The target is an NADPH-dependent FMN reductase-like domain-containing protein.

Target sequence: MKVVAFNGSARKDGNTAILINYALSEIRNEGIETELVQLAGQKIHGCRACYKCMENKDKQCAQKDDIANECIQKMIEADGIILGSPTYFGDVSPEMKALIDRSGFVARMNDFLFKRKVGAAIVAVRRAGGIHVFDSINHLFLGAQMIVPGSSYWNIGIGRERGDVEKE

Starting minibinder sequence: NMEELTRAVYDLAAMQPRNPGGIIGVAYFALKFMARIFLLDAQETGDTRALERFIRKFRRWLREN

In silico complex, binder last:
């Protein structure tokens, strides 16, 4: 069993990473293999709407000059996928949005590659907008026929400074 | 049986720790996330041992938090 997490923050060690690492620590404690992929400093382009993933049926994007296919392959191999994002203008980071679009399209066009995998969002906020980011991520999971664990408390950490989410 | 184990997973996911924010909230989220992974694995393989052990740990964690 394996869980892969993606950190969409520009800061590898910010509040988004802190929240993700707490979750991954609990998952590792149960003997589940974990991997964290940092999107900070990585090049990941948006989807070009070329439909070649649908035509080729090869479980990958035809756009190969960035990290998207490496990320998509990790998502295909995982039993659980965690997408962690800060809140940038009330939404996901650009890198996270690119990953969502590229992976979501490939998965859908190749017989719902993420179907029945467990998906979850982790969101860091400074003030507000975290629920919208959470919803943006969940649109991928629900559209991909994934299992999204319910919660009476959204996976949203509030903090302005690095480490503030640990004070709650 | 699998029906009882499935119900246990759903029941635990409907509960809450006493203080559901912050680090405790993230830990509870990770437990719910893992419960679904273990449930799917047991459904696929027919081996319920990992799921049963995890359910006992999750119940204990909720009693303590």
């Amino acid at each position: 069993m394996k869980v892969v997490a993606f950190n969409g923050s520009a800061r590898k060690d910010g509040n988004t990473a802190i929240l993700i690492n707490y979750a991954l620590s609990e998952i590792r404690n149960e003997g589940i293999e974990t991997e964290l992929v940092q999107l900070a400093g990585q090049k990941i382009h948006g989807c070009r709407a070329c439909y070649k993933c649908m035509e080729n049926k090869d479980k990958q994007c035809a756009q190969k000059d960035d990290i998207a296919n490496e990320c998509i392959q990790k998502m295909i191999e995982a039993d659980g996928i965690i997408l962690g994002s800060p809140t940038y203008f009330g939404d996901v980071s650009p890198e996270m949005k690119a990953l969502i679009d590229r992976s979501g399209f490939v998965a859908r066009m190749n017989d719902f590659l993420f179907k029945r995998k467990v998906g979850a969002a982790i969101v860091a906020v400074r003030r507000a907008g975290g629920i919208h980011v959470f919803d943006s991520i969940n649109h991928l999971f629900l559209g991909a026929q994934m299992i999204v664990p319910g919660s009476s408390y959204w996976n949203i950490g509030i903090g302005r400074e690095r480490g503030d989410v640990e004070k709650e | 049986n699998m029906e009882e184990l499935t119900r246990a997973v759903y029941d635990l996911a409907a509960m809450q720790p006493r203080n559901p924010g912050g680090i405790i909230g993230v830990a509870y989220f990770a437990l719910k996330f893992m419960a679904r992974i273990f449930l799917l694995d047991a459904q696929e393989t027919g081996d319920t041992r990992a799921l049963e052990r995890f359910i006992r740990k999750f119940r204990r964690w909720l009693r303590e938090n």

All structures and effects of sequence changes here come from computational prediction, not measurement.

### Mutant 1: F29Y

F29, on the binder's second helix, rests against target A23, A120, I122 and N155. The mutant scores above the starting design and becomes the baseline. Y29 keeps A120, trades A23 and I122 for the target's P149–S151 loop, and hydrogen-bonds to N155. A ring with a polar tip probably suits this boundary between nonpolar side chains and polar loop groups.

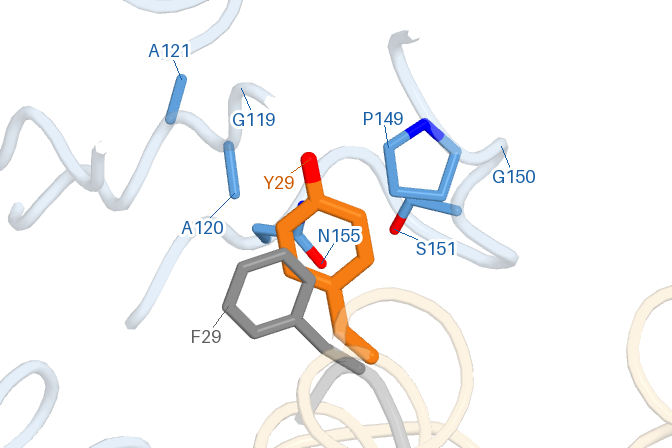
F29Y, with the old side chain in gray, the new one in orange, and target residues including A120, P149 and N155 in blue. Dashes in these pictures mark polar contacts in a single prediction; a bond that most other predictions lack is treated as absent in the text.

### Mutant 2: Q16V/F33W

Binder Q16 only grazes target S152, while F33 sits among target V3, I27, G80–I82, V118–A120 and P149. Predicted binding is far weaker, so the baseline stays. No reliable bound structure emerges. Tryptophan may be too large for such an enclosed site, though its effect is not separated from that of Q16V.

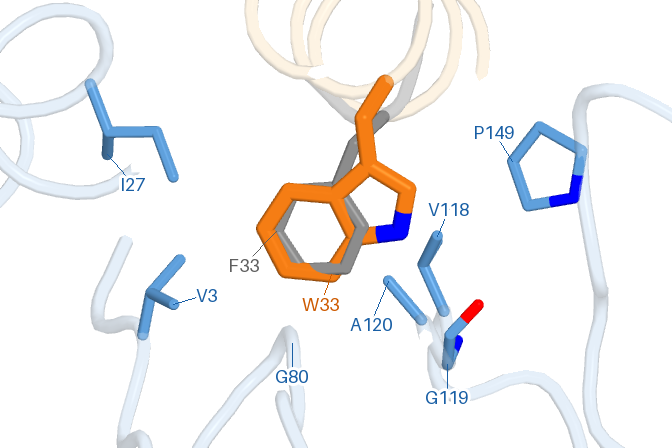
F33W with target V3, I27, V118 and A120.

### Mutant 3: K32L/L40Y

Binder K32 hydrogen-bonds to the backbone of target G150, and L40 contacts target I147. This pair scores about level with the baseline and is not kept. L32 now meets target S151 and Y40 meets target R116, while binder Y29 loses its hydrogen bond to N155 and some loop packing. The new contacts may offset the lost ones, or none may matter much.

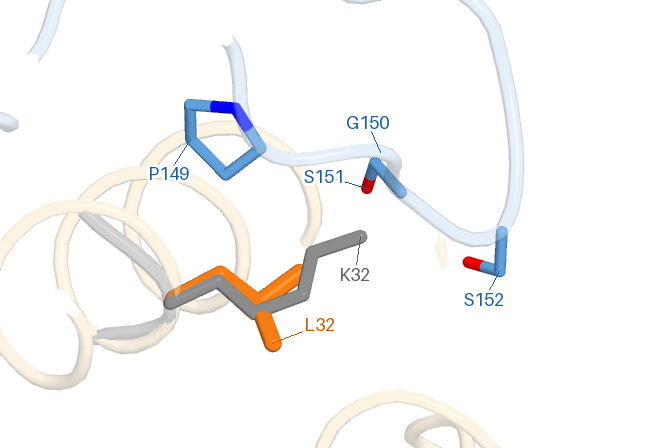
K32L beside the target loop from P149 to S152.

### Mutant 4: F33I/F38Y/F54Y

In the baseline, F33 fills its pocket, F38 touches target M1, E30 and I32, and F54, on the third helix, also touches E30. The mutant scores far below the baseline. I33 reaches only target I82, V118 and A120; Y38 loses E30, while Y54 retains it. An underfilled pocket is a plausible cause, but either tyrosine could contribute.

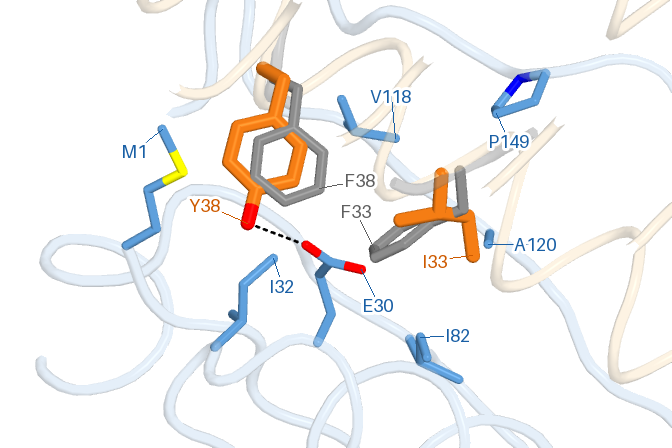
F33I and F38Y with target M1, E30, I32, I82, V118 and A120.

### Mutant 5: A27Q/R36F/L40V

Binder A27 lies against target E26, R36 against target V118 and I147, and L40 against I147. Together the changes give stronger predicted binding, and all three join Y29 in the baseline.

Q27 adds a hydrogen bond to target E26, and F36 covers target V118, I147 and P149, a nonpolar patch that likely suits a ring better than a charge. The smaller V40 makes little contact, while nearby binder Q43 and E44 form a hydrogen bond and a salt bridge, respectively, with target R116. The gain cannot be assigned to any one change.

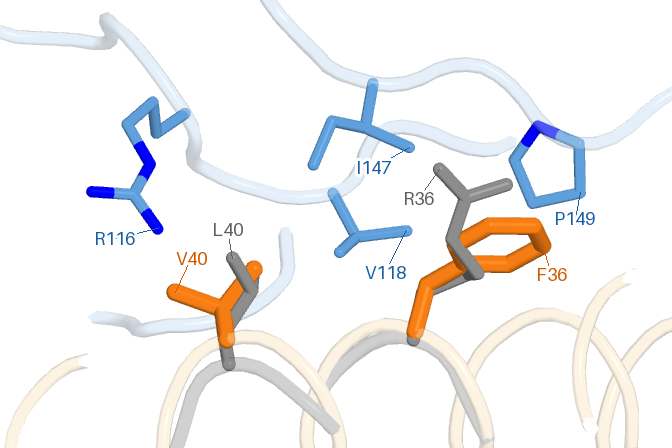
R36F and L40V with target R116, V118, I147 and P149.

### Mutant 6: Q16L/V40W

Both binder residues are marginal: Q16 brushes target S152, and V40 brushes target R116 and I147. Predicted binding is essentially unchanged, and the baseline stands. L16 finds no lasting partner, although binder N19 picks up target S151–Y153. W40 leans on R116, which loses its links to binder Q43 and E44. This looks like an even exchange at the edges of the interface.

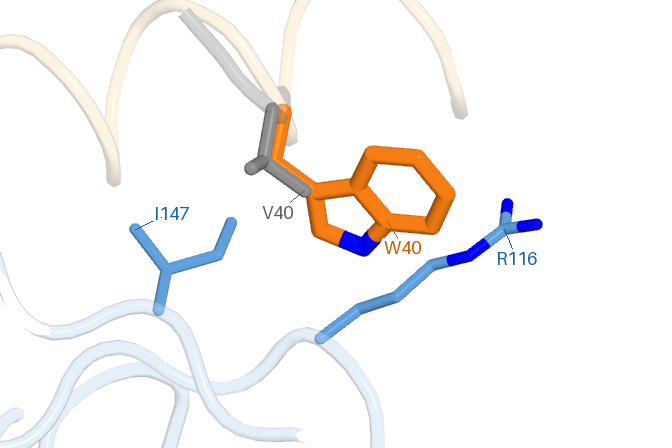
V40W next to target R116 and I147.

### Mutant 7: Q27F/Y29N/F33D

Binder Q27 hydrogen-bonds to target E26, Y29 bonds to target N155 and the P149 backbone, and F33 occupies the pocket. The result scores far below the baseline, with no dependable placement of the binder. Burying aspartate's charge among nonpolar residues should be costly, but the other two changes also remove interacting groups and may share the blame.

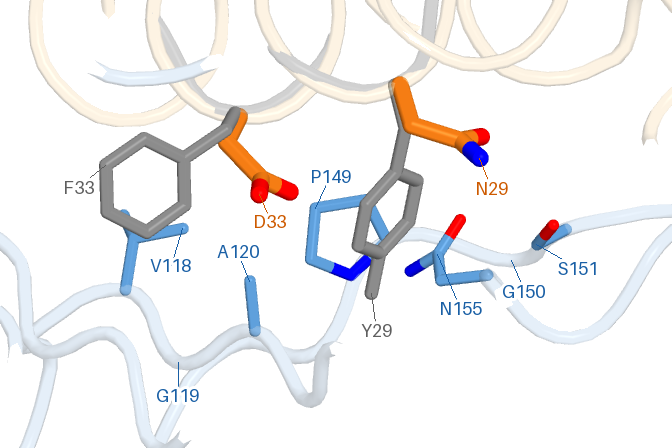
F33D and Y29N laid onto the earlier design's pose, with target V118–A120, P149–S151 and N155.

### Mutant 8: Y29H

Besides its hydrogen bonds to target P149 and N155, binder Y29 contacts target A120 and S151. Histidine scores about the same, and tyrosine stays. H29 still touches N155 and bonds to the backbone of target Y153 instead. The site seems to accept a polar aromatic ring without demanding one particular hydrogen bond.

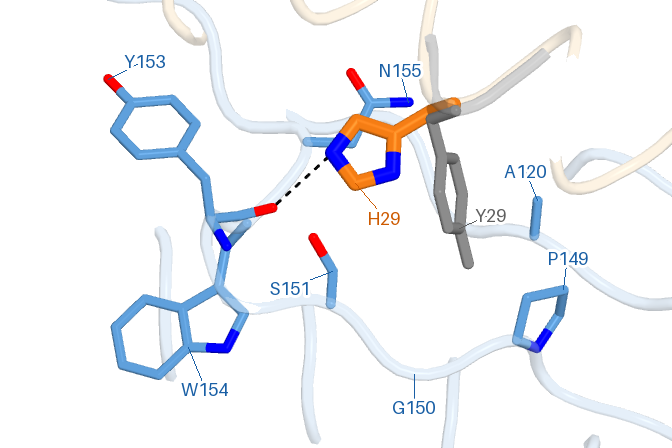
Y29H among target A120, P149, S151, Y153 and N155.

### Mutant 9: F33Y/F54N

Binder F33 lies against the target strands carrying V3, G80–I82 and V118–A120, and F54 rests on target E30. Binding is predicted to be far weaker. Y33 stays in the pocket and even hydrogen-bonds to the backbone of target I81 and V118, but binder V26 and A30 lose target A23, and N54 hardly reaches E30. The new bonds may not repay the cost of burying a hydroxyl, and losing the ring at 54 may hurt too.

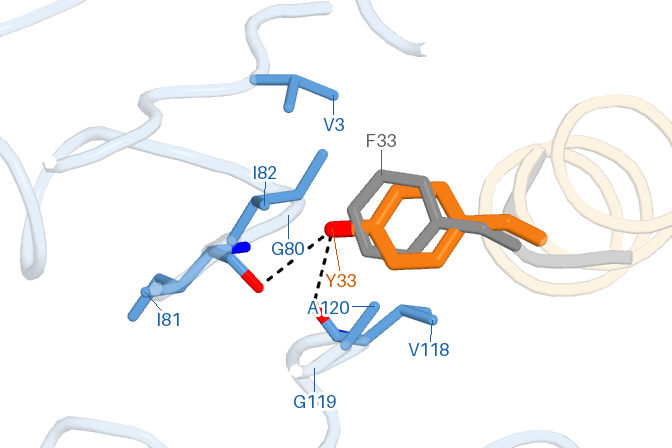
F33Y with target V3, G80–I82 and V118–A120.

### Mutant 10: F33K

Here only F33 changes, giving up the ring that spans from target V3 and I27 to A120. The mutant falls far below the baseline. K33 runs along target V118, A120 and P149 and bonds to the G119 backbone, but loses V3, I27 and G80–I82. A thin, charged chain probably both underfills the pocket and pays heavily for leaving water.

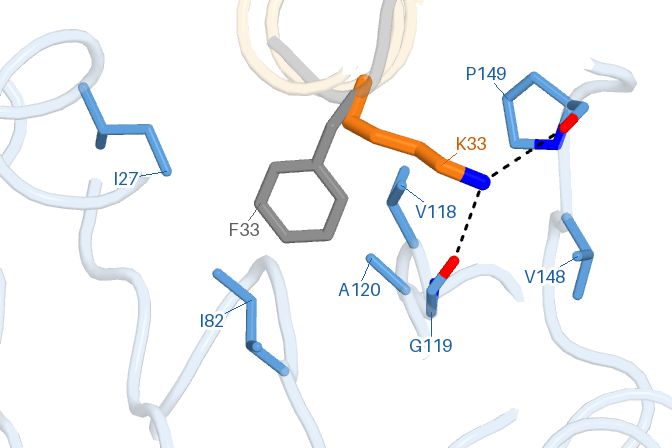
F33K with target I27, I82, V118–A120 and P149.

### Mutant 11: F33H

The same binder phenylalanine, wedged between target I27 and the strands, becomes a smaller polar ring. Predicted binding is weaker, so F33 remains. H33 holds target V3, G80, V118 and G119 but loses I27, I81, I82 and A120. The penalty is milder than with lysine, perhaps because a flat ring that can stay uncharged preserves part of the fit.

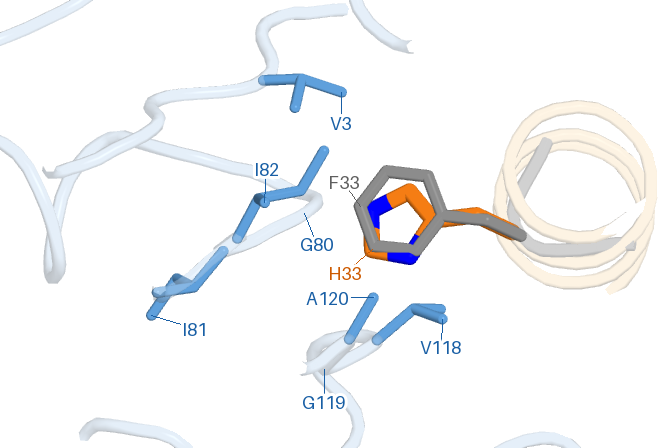
F33H with target V3, G80, I82, V118 and A120.

### Mutant 12: G22N

G22, in a binder loop, hydrogen-bonds through its backbone to target E168. The score scarcely moves, and the change is not carried forward. N22 keeps that bond, adds others to the backbone of target I158 and V165, and touches G157. These extra contacts do not explain the flat result, though polar bonds often just replace bonds to water.

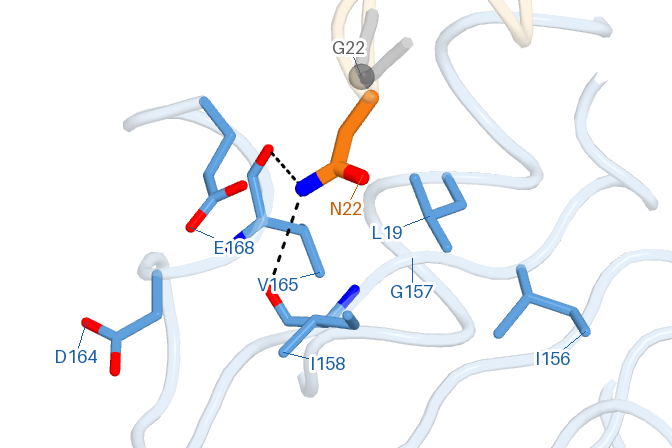
G22N near target G157, I158, V165 and E168.

### Mutant 13: P20S/Q43R/F54I

Binder P20 sits against target Y153, Q43 hydrogen-bonds to target R116, and F54 contacts target E30. This combination scores below the baseline. S20 only skims target S152 and Y153, R43 has no consistent partner, and I54 still meets E30. Lost proline packing, a positive charge near R116 or the missing ring at 54 could each be responsible.

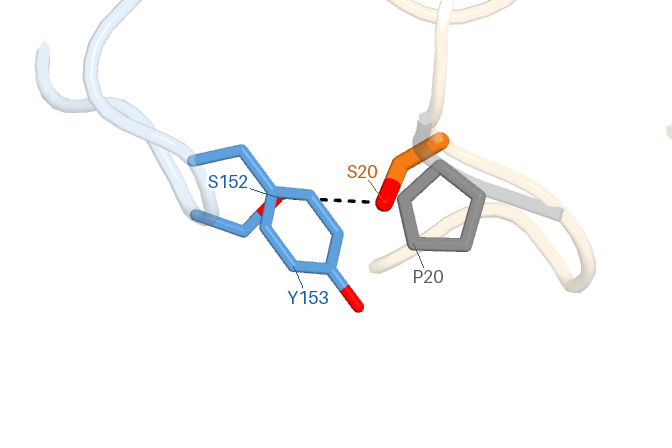
P20S beside target S152 and Y153.

### Mutant 14: I37M

Binder I37 touches target M1, D79 and V118. With methionine, predicted binding holds steady, and the baseline keeps isoleucine. M37 retains those partners and extends to target V3 and G80. Either nonpolar chain appears adequate, with methionine's reach possibly offset by the cost of ordering a more flexible side chain.

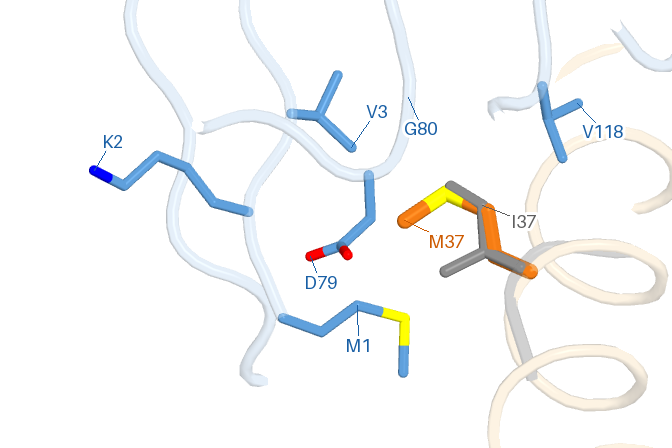
I37M with target M1, V3, D79, G80 and V118.

### Mutant 15: V26F/A30I

These two small binder residues face a target helix, V26 touching A23 and A30 touching A23 and E26. The mutant scores above the baseline and replaces it.

F26 spreads across target L19, Y22, A23 and I122, and I30 contacts target A23 and I27. Binder Y29 switches its backbone partner from target P149 to A121, and Q27 loses its packing against target E26. The larger nonpolar side chains likely fill space left open along the helix, though neither is tested alone.

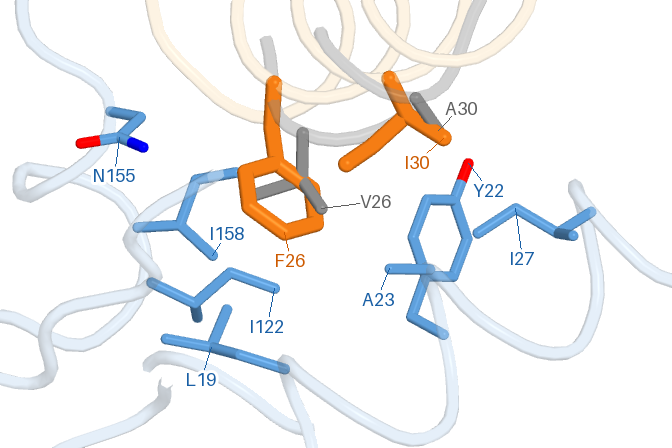
V26F and A30I with target L19, Y22, A23, I27 and I122.

### Mutant 16: I23R

Binder I23 leans on target Y22. Arginine makes no appreciable difference to the score and is not adopted. R23 has only glancing contact with target Y22, E166 and E168. The position is probably exposed enough to tolerate a charge, but no salt bridge forms with either glutamate.

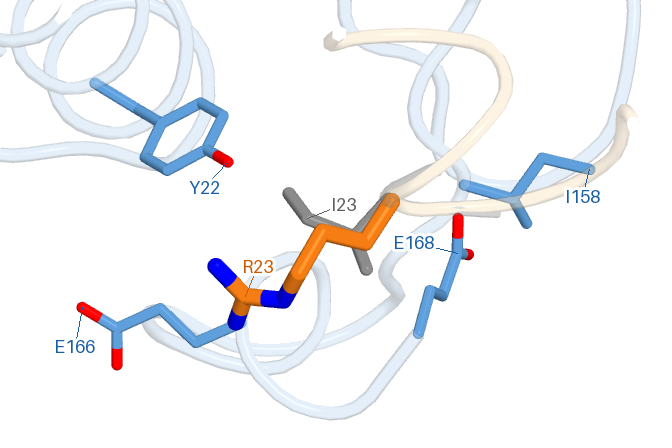
I23R near target Y22, E166 and E168.

### Mutant 17: F54R

The ring of binder F54 lies against target E30. Predicted binding comes out weaker, and phenylalanine stays. R54 keeps the contact and adds a salt bridge to E30, so the contacts alone do not account for the loss. One possibility is that phenylalanine also helps hold the binder's own helices together.

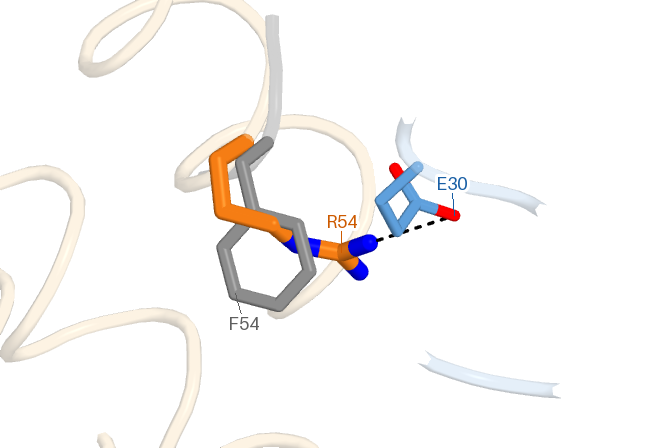
F54R beside target E30.

### What the predictions favor

The best design is mutant 15, which carries V26F/A27Q/F29Y/A30I/R36F/L40V relative to the start. It scores far above the starting design, and its interface is predicted with confidence.

Final sequence: NMEELTRAVYDLAAMQPRNPGGIIGFQYYILKFMAFIFLVDAQETGDTRALERFIRKFRRWLREN

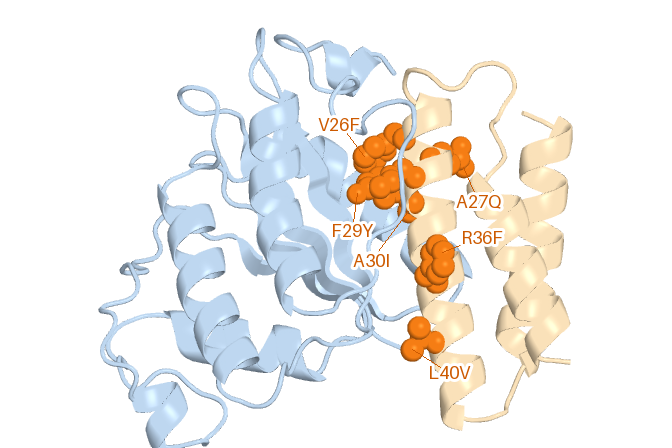
The whole final complex, with the target in pale blue, the binder in pale orange, and side chains that differ from the start as orange spheres.

The predictions favor a largely nonpolar face on the binder's second helix, centered on F33 in the pocket formed by target V3, I27, G80–I82 and V118–A120. Keep phenylalanine there. Lysine and histidine each weaken predicted binding on their own, and the combinations containing tryptophan, isoleucine, aspartate or tyrosine all score far lower.

Beside that anchor, binder position 29 does best with a ring that can hydrogen-bond: tyrosine scores above phenylalanine, and histidine roughly matches tyrosine. Larger nonpolar residues at 26 and 30 are favored as a pair against the target's L19–I27 helix. F36, over target V118 and I147, is favored in combination with Q27 and V40.

Binder M34, I37 and F38 extend the nonpolar face, with methionine also acceptable at 37. Near target E30, the favored design has F54 for packing and K57 for a salt bridge; avoid arginine at 54. Binder positions 16, 22, 23, 32 and 40 appear more forgiving. Above all, avoid trading the nonpolar fit at 33 for polar contacts, since added hydrogen bonds do not by themselves mean stronger predicted binding.